This site asks a binder to satisfy charged, polar and greasy groups lying side by side. Helices studded with serines and carboxylates run beside β-strands that present aromatic and aliphatic side chains, and any polar group that gets buried needs a partner to replace its water. The target was the GGDEF domain of the membrane protein-large ribosomal subunit bL9 fusion protein from Aster yellows witches'-broom phytoplasma, and the binder was an antibody Fv. Nothing was measured: all structures and effects on binding were predicted by a model.

Target sequence: KTLAIAMIAFDNLAESLIRYDLSEQSQIQGEYLSALSDYIEPYESYLKQLIDDRFLLLLNRQNLDKMLENKFSILDTIRNISHKYQLKVTLSMGIACWNLSYEKLATYSQNAIELAQKRGGDQVVVNIE

Starting Fv: VH: QVQLQESGPGLVKPSETLSLTCTVSGFTSDLSDMHWVRQAPGKGLEWLGVIDFFGITTYNTPFTSRLTISVDTSKNQFSLKLSSVTAADTAVYYCARRGHMLMGHWGQGTLVTVSS VL: EIVLTQSPDFQSVTPKEKVTITCRASQSVSVNLHWYQQKPDQSPKLLIKHVTVLVSGIPSRFSGSGSGTDFTLTINSLEAEDAATYYCQQDRSSPYTFGQGTKLEIK

Structure prediction before any mutation:
């Protein structure tokens, strides 16, 4: 089975929360994190937090295809949370799926998320066969 | 759904090695972190360590010299070995799966008593 | 290592009363603080994730609050089935740690 690596980042999360008190920051940040976790839950996958607003996701090609079919609905979920709190937080993803080493897949996925962010975020860049 | 089941001998003699197996069904072991947690009778939960998706182990500080966690992916089995046990190691031992950032799947636990 | 200290260690409570349990971290755990319930002879069960979010199927009488180093689990109207030991747990940094537990009994 071909493995996919996705780099995931919340755009502008830390900056957007500065104006809230610490308790409100925790509630809002928890809501974003839980939304991502809940979105991933139906898939056989591995999600690891790298730093506060960045994540690594490992999944097989079949589950990646399901996400492609659903047009990465997590982006809409994150936008809805952001509308609720009047924030400009969005989600960006960079995905690589090739029959390659983990090292090359990680590089390709990192390049893809950097491109997504350079284009203004709130999007998925996919580098697959 | 994911199911976890601990197994191993219920009685271990002091100075010997405690050896347990966690059998996992409902997912592949190469896509999750697997944790071991124990609980001495009447006491709280104590995290022992983890083997991550890449096979890298991390152990809680008091156990670094005595604990080995390993995986046999062909059998969907995770193992714990704790050497040089004493009565203080008497506990219920749990395996737990960290899926999507949370330890949400736990085995039923198995009591191991260390006694001469 | 991040030490989690719960208070109180033990509480005997009358049904329908409000119960609060606190968890203090030795350093910030951000929102990576979760609450577990463990009934006698059972495995721990996740109640609340990321400080405030109830796990699906958990009654709404449970709630969580707090930030950074100071966290609270609240049971707004205690029911007999809530007699259990409650643990906070952090997964901000390795080694992962649990609080020492708070045992609730029914008067």
């Amino acid at each position: 089975k071909t493995l996919a690596i996705a780099m995931i980042a919340f755009d502008n999360l830390a900056e957007s929360l500065i104006r809230y008190d610490l308790s409100e920051q925790s509630q809002i940040q928890g809501e974003y994190l839980s939304a991502l976790s809940d979105y991933i839950e139906p898939y056989e996958s591995y999600l690891k937090q790298l730093i506060d607003d960045r994540f690594l996701l490992l999944l097989n090609r079949q589950n990646l295809d399901k996400m492609l079919e659903n047009k990465f609905s997590i982006l809409d979920t994150i936008r809805n949370i952001s509308h609720k709190y009047q924030l400009k937080v969005t989600l960006s993803m960079g995905i690589a799926c090739w029959n390659l080493s983990y090292e090359k897949l990680a590089t390709y996925s990192q390049n893809a998320i950097e491109l997504a962010q350079k284009r203004g975020g709130d999007q998925v860049v996919v580098n697959i066969e | 759904q994911v199911q976890l089941q601990e197994s191993g001998p219920g009685l271990v003699k002091p100075s010997e090695t405690l050896s347990l197996t966690c059998t996992v069904s409902g997912f592949t072991s190469d896509l999750s972190d697997m944790h071991w947690v124990r609980q001495a009778p009447g006491k709280g939960l104590e995290w022992l360590g983890v083997i991550d998706f890449f096979g890298i182990t991390t152990y809680n500080t008091p156990f670094t010299s005595r604990l080995t966690i390993s995986v046999d992916t062909s059998k969907n089995q995770f193992s714990l070995k704790l050497s040089s046990v004493t009565a203080a190691d008497t506990a219920v031992y749990y395996c737990a799966r960290r899926g999507h950032m949370l330890m949400g799947h736990w085995g039923q636990g198995t009591l191991v008593t260390v006694s001469s | 290592e991040i030490v989690l200290t719960q208070s109180p260690d033990f509480q005997s409570v009358t049904p329908k009363e409000k119960v609060t349990i606190t968890c203090r971290a030795s350093q910030s755990v951000s929102v990576n603080l979760h609450w577990y319930q463990q009934k006698p002879d059972q495995s721990p069960k996740l109640l609340i994730k990321h400080v405030t979010v109830l796990v699906s199927g958990i009654p709404s009488r449970f709630s969580g609050s707090g930030s950074g180093t100071d966290f609270t689990l609240t049971i707004n109207s205690l029911e007999a089935e809530d007699a259990a030991t409650y643990y906070c747990q952090q997964d901000r940094s390795s080694p992962y740690t649990f609080g020492q537990g708070t045992k609730l009994e029914i008067k």

Binder residues are marked HC (heavy chain) or LC (light chain), and unmarked residues are the target's. Numbering is sequential along each chain and follows no antibody scheme. Each variant was made from the parent, the best design at that point.

## Variant 1: HC position 101

HC M101→L, in CDR-H3, was predicted to bind more tightly than the starting design. The methionine had rested against L47 and F55. Leucine kept both and added K48 and Q49, while neighbouring HC H100 gained a hydrogen bond to the S45 backbone. The branched side chain may have fitted this strand more closely. This variant became the parent.

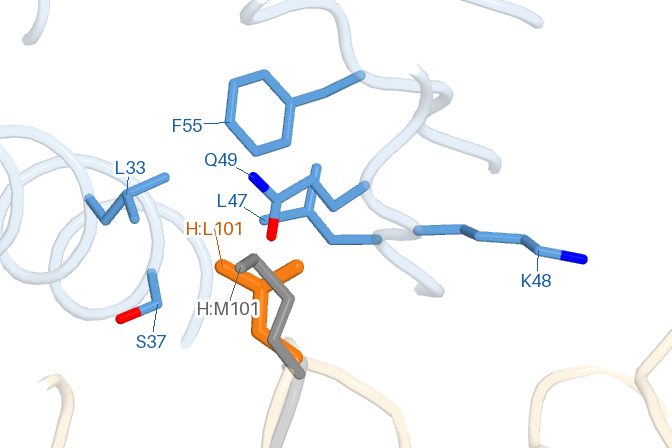
HC M101→L beside L47, K48, Q49 and F55, with the old side chain gray, the new one orange and target residues blue. These views use one predicted model apiece and draw its polar contacts as dashes; the text counts only contacts that most of the models share.

## Variant 2: HC position 33

HC D33→W, in CDR-H1, came out behind in the prediction and was dropped. Aspartate had both touched Y46 and hydrogen-bonded to it. Tryptophan spread across E44, S45 and Y46 without that bond, and nearby contacts shifted, with HC F27 and HC L31 leaving E44. The wider coverage apparently did not repay the lost polar pairing.

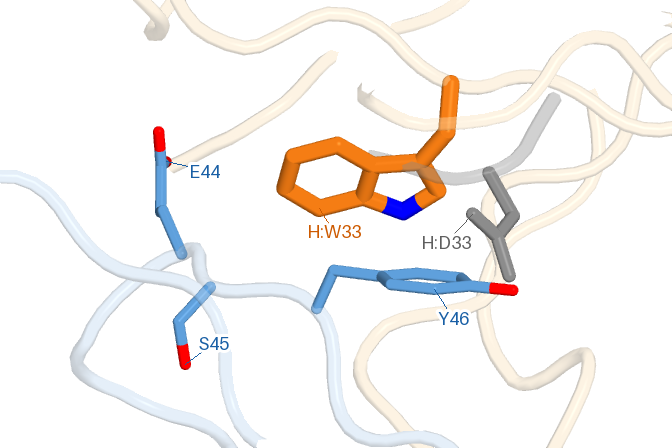
HC D33→W with E44, S45 and Y46, the old binder laid onto the new pose.

## Variant 3: LC position 31

LC V31→N, in CDR-L1, scored level with the parent and was not kept. Valine had lain against S26 and Q29 on a helix, whereas asparagine only grazed L33 and Q49. Elsewhere HC D52 gained a salt bridge to K48 and HC H100 lost hydrogen bonds to E41 and S45, so gains and losses may have cancelled.

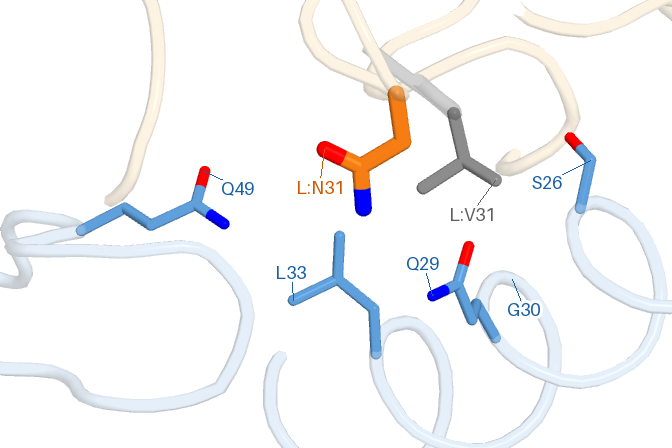
LC V31→N near S26, Q29, L33 and Q49.

## Variant 4: LC position 32

The predicted effect of LC N32→T was negative. The CDR-L1 asparagine had hydrogen-bonded to Q49, which threonine scarcely reached, and HC L101 also lost its contact with that glutamine. Threonine is polar too, but its hydroxyl sits nearer the backbone and was probably too far from Q49. Asparagine stayed.

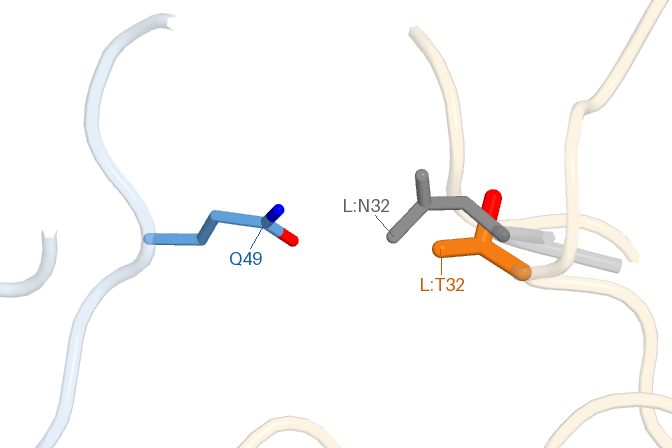
LC N32→T next to Q49.

## Variant 5: HC position 52

HC D52→E, in CDR-H2, scored slightly above the parent. Aspartate had only brushed K48, while glutamate formed a salt bridge with it. The extra methylene presumably brought the same charge within range. HC R97 also gained a hydrogen bond to the S45 backbone. The mutation was carried forward alongside HC L101.

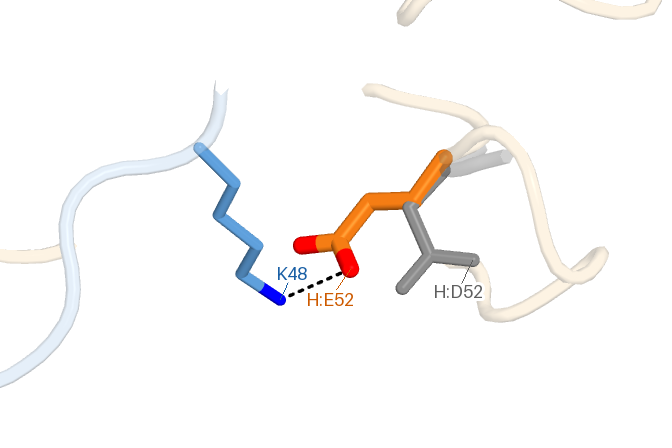
HC D52→E next to K48.

## Variant 6: HC position 31

HC L31→M made no appreciable difference to the prediction, and the parent stood. The CDR-H1 leucine had covered E44, S45 and Y46, while methionine lay against S45 and L59. LC R92 gained a salt bridge to target D52, but HC T28 lost its hydrogen bonds to E44 and HC R97 its bond to S45, seemingly an even trade.

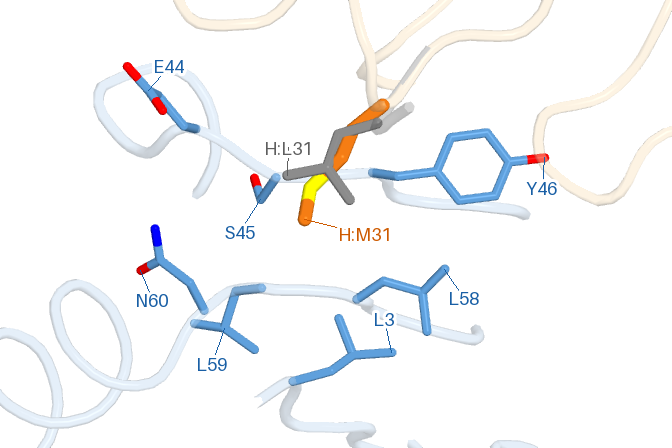
HC L31→M among E44, S45, Y46 and L59.

## Variant 7: HC position 100

HC H100→Y scored about the same as the parent and was set aside. Histidine had leaned on I40 and E41 and hydrogen-bonded to S45. Tyrosine kept that packing, added S37 and bonded to the backbone of E41 and Y43 instead, while HC T28 and HC L31 lost their hold on E44. The longer side chain appeared to relocate interactions without net benefit.

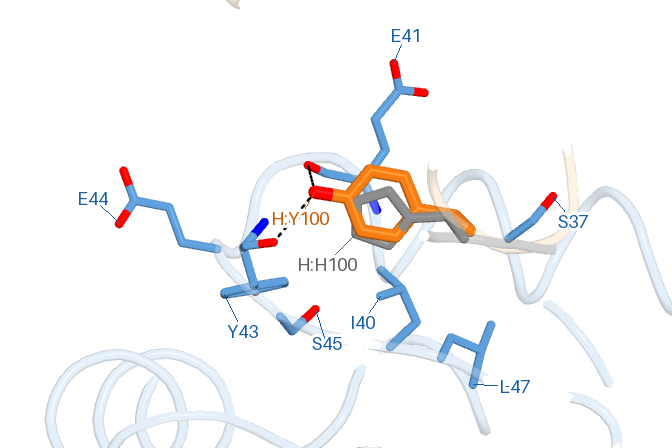
HC H100→Y with S37, I40, E41, Y43 and S45.

## Variant 8: HC positions 53 and 99

The predicted effect of HC F53→M + HC G99→M was neutral, and neither was kept. HC M53 met Y46 and L58 as phenylalanine had, suggesting that this patch accepts nonaromatic hydrophobes. HC M99 retained glycine's backbone-to-backbone hydrogen bond with L47, but its side chain found no steady partner. In CDR-H1, hydrogen bonding to E44 passed from HC T28 to HC S29.

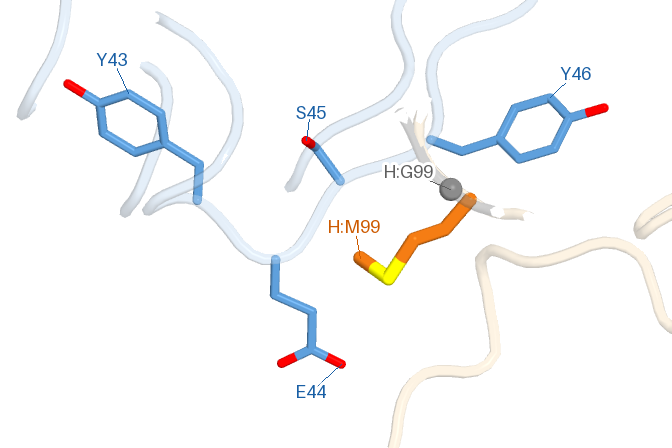
HC G99→M near Y43, E44, S45 and Y46.

## Variant 9: HC positions 31 and 99

With HC L31→M + HC G99→R, the modelled interface improved. Arginine gave up glycine's backbone bond to L47, but formed a salt bridge with E41 and hydrogen bonds to the backbone of E41 and Y43. A guanidinium group suits such a helix end, where a carboxylate and free carbonyls lie together. HC M31 kept leucine's contacts and added L58. LC G66 bonded to S26 and LC R92 paired with target D52, while HC F27 and HC T28 left E44.

Since HC L31→M alone had been neutral, arginine was the likelier source of the gain, though it may have needed the methionine. Both entered the parent.

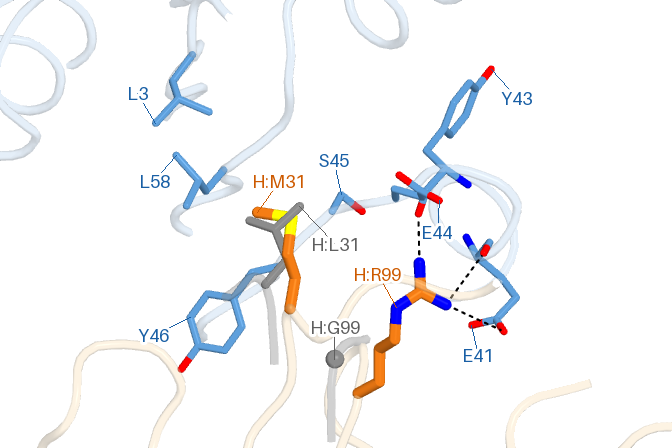
HC L31→M + HC G99→R with E41, Y43, E44, S45, Y46 and L58.

## Variant 10: LC position 53

LC V53→Y, in CDR-L2, was predicted to bind more weakly, so valine stayed. Valine had sat against G30 and S34 on the helix face. Tyrosine kept both, touched E31 and hydrogen-bonded to the backbone of Q27 and E31. LC G66 lost its bond to S26, but with so much gained, the contacts did not readily explain the result.

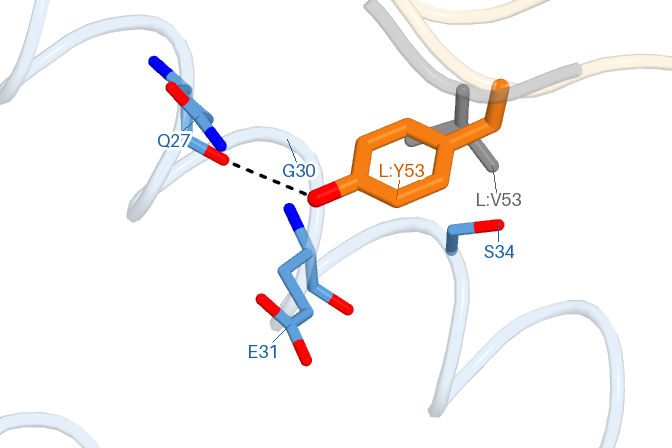
LC V53→Y against Q27, G30, E31 and S34.

## Variant 11: LC position 50

LC H50→N scored slightly below the parent and was discarded. The CDR-L2 histidine had covered G30 and L33 and hydrogen-bonded to S34. Asparagine held only L33, and the bridge from LC R92 to target D52 also went. Glycine leaves a shallow hollow on a helix, which the imidazole ring probably filled better.

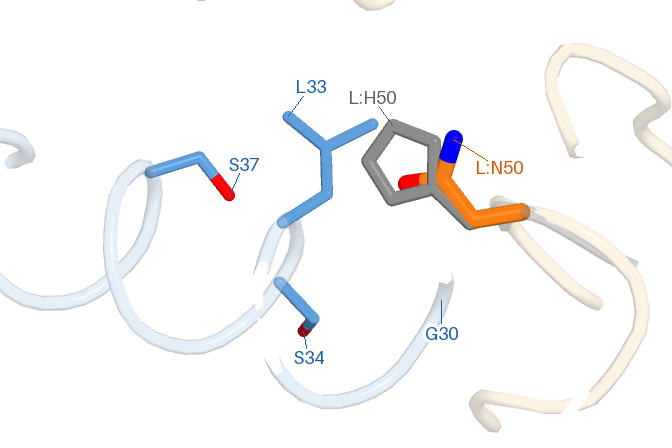
LC H50→N beside G30, L33 and S34.

## Variant 12: HC position 32

The modelled interface deteriorated with HC S32→M, and serine was retained. Neither residue made more than glancing contact with Y46. However, HC M31 came away from L58, and HC H100 lost hydrogen bonds to E41 and S45. The cost was plausibly indirect, with added bulk in CDR-H1 disturbing its neighbours.

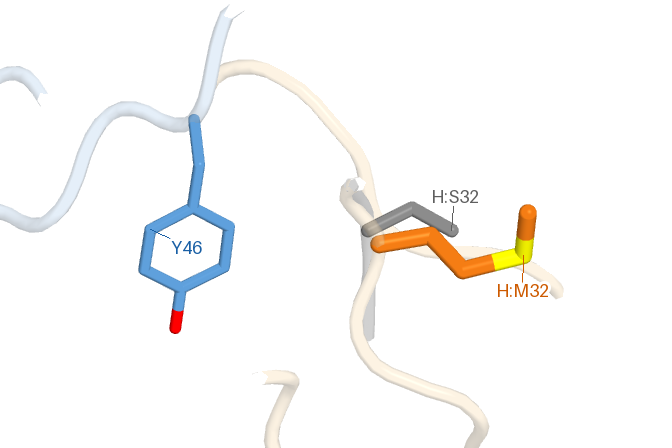
HC S32→M near Y46.

## Variant 13: HC position 33

HC D33→I came out far behind in the prediction and was rejected. Aspartate's hydrogen bond and packing with Y46 vanished, and isoleucine made no lasting contact with the target. HC T28, HC S32 and HC R97 picked up bonds to Y46, but HC F54 left that ring and HC M31 left S45 and L58. Together with the tryptophan result, this suggested that the small carboxylate helped to position the surrounding loops on Y46.

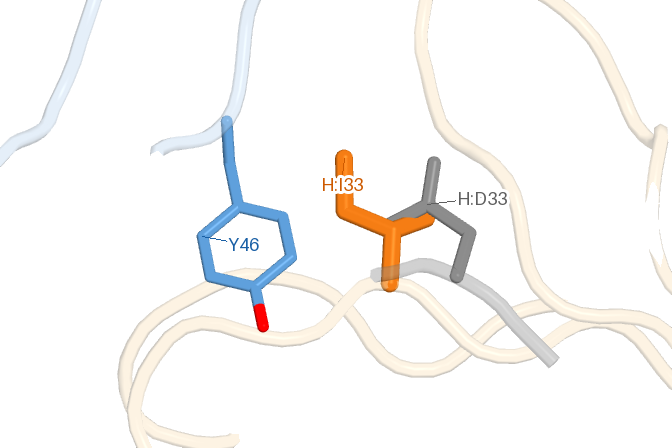
HC D33→I near Y46.

## Variant 14: HC position 54 and LC position 50

HC F54→Y + LC H50→S had a negative predicted effect, leaving the parent unchanged. HC F54 had touched Y46, L58 and Y102, and tyrosine lost the last of these. LC S50 merely skimmed G30 and L33 and lacked histidine's bond to S34. That loss echoed variant 11, but neither mutation was tested alone, so the blame could not be divided.

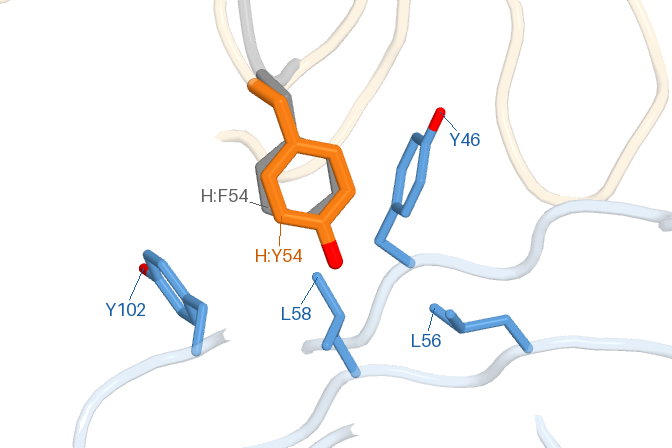
HC F54→Y with Y46, L58 and Y102.

## Variant 15: HC position 100

HC H100→P came out ahead in the prediction. Proline gave up histidine's contact with I40 and its hydrogen bonds to E41 and S45, and nestled against S37, E41 and L47. HC R99 took over bonding to the S45 backbone, although HC L101 lost F55. Proline restricts the backbone and may have held CDR-H3 in a shape that suited the arginine. This variant became the parent.

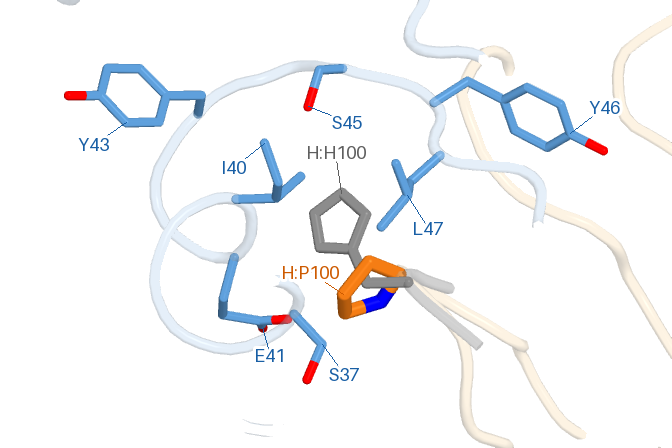
HC H100→P among S37, I40, E41, S45 and L47.

## Variant 16: HC position 32

HC S32→I was predicted to bind about as tightly as the parent and was not adopted. Serine's faint contact with Y46 disappeared. HC S29 and HC R98 gained hydrogen bonds to E44 and Y46 respectively, while HC R99 lost its salt bridge and its bond to S45. As with methionine, the effects seemed to pass through neighbours, but here they roughly balanced.

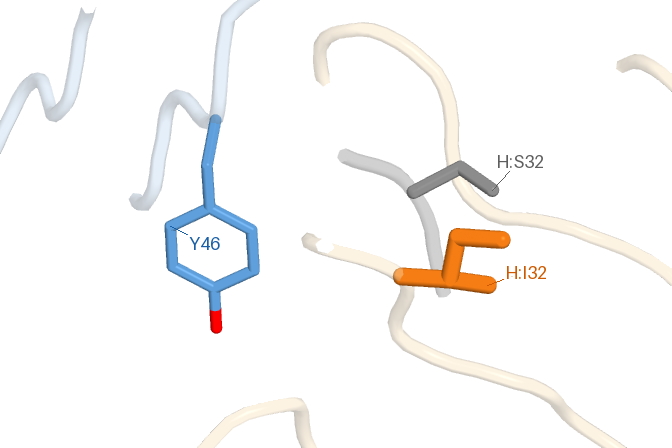
HC S32→I near Y46.

## Variant 17: HC position 99 and LC position 32

HC R99→K + LC N32→W drew level in the prediction, and the parent stood. Lysine kept the charge but only brushed the stretch from E41 to S45, where arginine had bonded. Tryptophan exchanged the hydrogen bond to Q49 for packing against L33 and Q49. HC L101 regained F55, while LC H50 lost G30 and S34. New nonpolar contact may have offset the lost polar bonds, but the separate effects remained unknown.

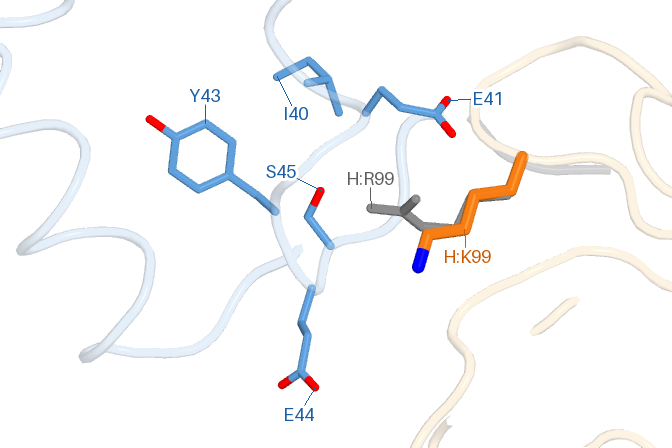
HC R99→K with E41, Y43, E44 and S45.

## Variant 18: HC position 100

HC P100→N scored on a par with the parent, so proline stayed. Where proline had touched S37, E41 and L47, asparagine lay against S37 and I40 and hydrogen-bonded to E41 and the S37 backbone. HC L101 recovered K48, Q49 and F55, while HC R99 lost its bond to S45 and LC H50 its bond to S34. Rigidity was apparently not essential, and compactness may be what the two residues shared.

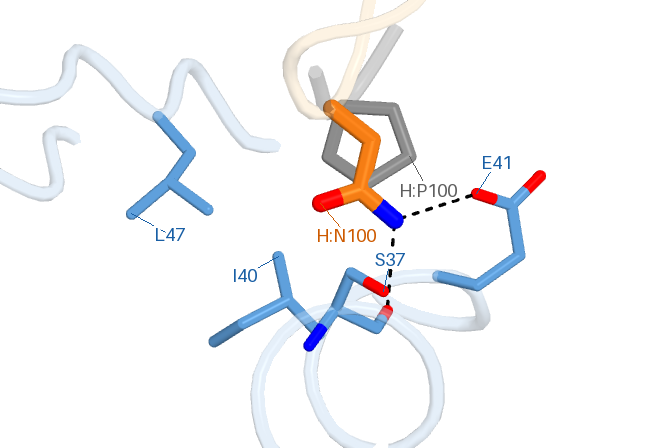
HC P100→N beside S37, I40, E41 and L47.

## The final design

The best design was variant 15, which carried HC L31→M + HC D52→E + HC G99→R + HC H100→P + HC M101→L and an unchanged LC. It scored far above the starting Fv, and its interface was predicted with confidence.

Final Fv: VH: QVQLQESGPGLVKPSETLSLTCTVSGFTSDMSDMHWVRQAPGKGLEWLGVIEFFGITTYNTPFTSRLTISVDTSKNQFSLKLSSVTAADTAVYYCARRRPLLMGHWGQGTLVTVSS VL: EIVLTQSPDFQSVTPKEKVTITCRASQSVSVNLHWYQQKPDQSPKLLIKHVTVLVSGIPSRFSGSGSGTDFTLTINSLEAEDAATYYCQQDRSSPYTFGQGTKLEIK

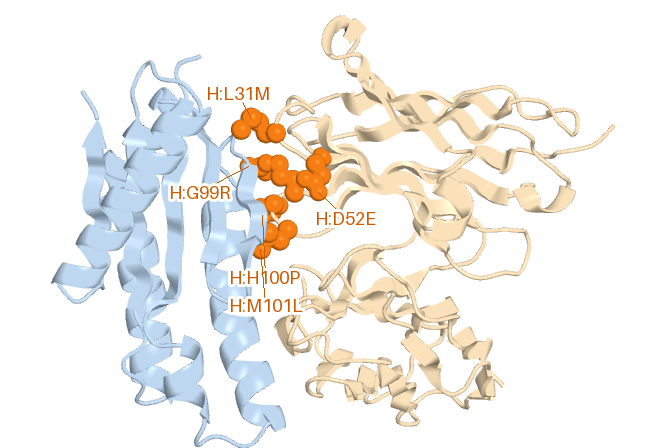
The whole final complex, with the target pale blue, the binder pale orange and side chains that differ from the start as orange spheres.

## What this target wants

On the strands, the predictions favored hydrophobic cover with well-placed polar partners: HC M31, HC F53 and HC F54 over Y46 and L58, HC D33 bonded to Y46, and leucine at HC 101 against L47. An acid long enough to reach K48 helped slightly at HC 52. Near E41, they favored arginine at HC 99, introduced together with HC M31, followed by a compact proline or asparagine.

Along the helix, the preferred residues were histidine at LC 50, spanning G30, L33 and S34, and a small hydrophobe at LC 53. LC 32 appeared to need enough reach to engage Q49. Salt bridges from LC K49 to D38 and LC R92 to target D52 completed the modelled interface, though neither position was varied.

The predictions argued against hydrophobic replacements at HC 33, isoleucine above all, and against methionine at HC 32, threonine at LC 32, smaller residues at LC 50 and tyrosine at LC 53. Extra contacts alone were a poor guide to tighter predicted binding.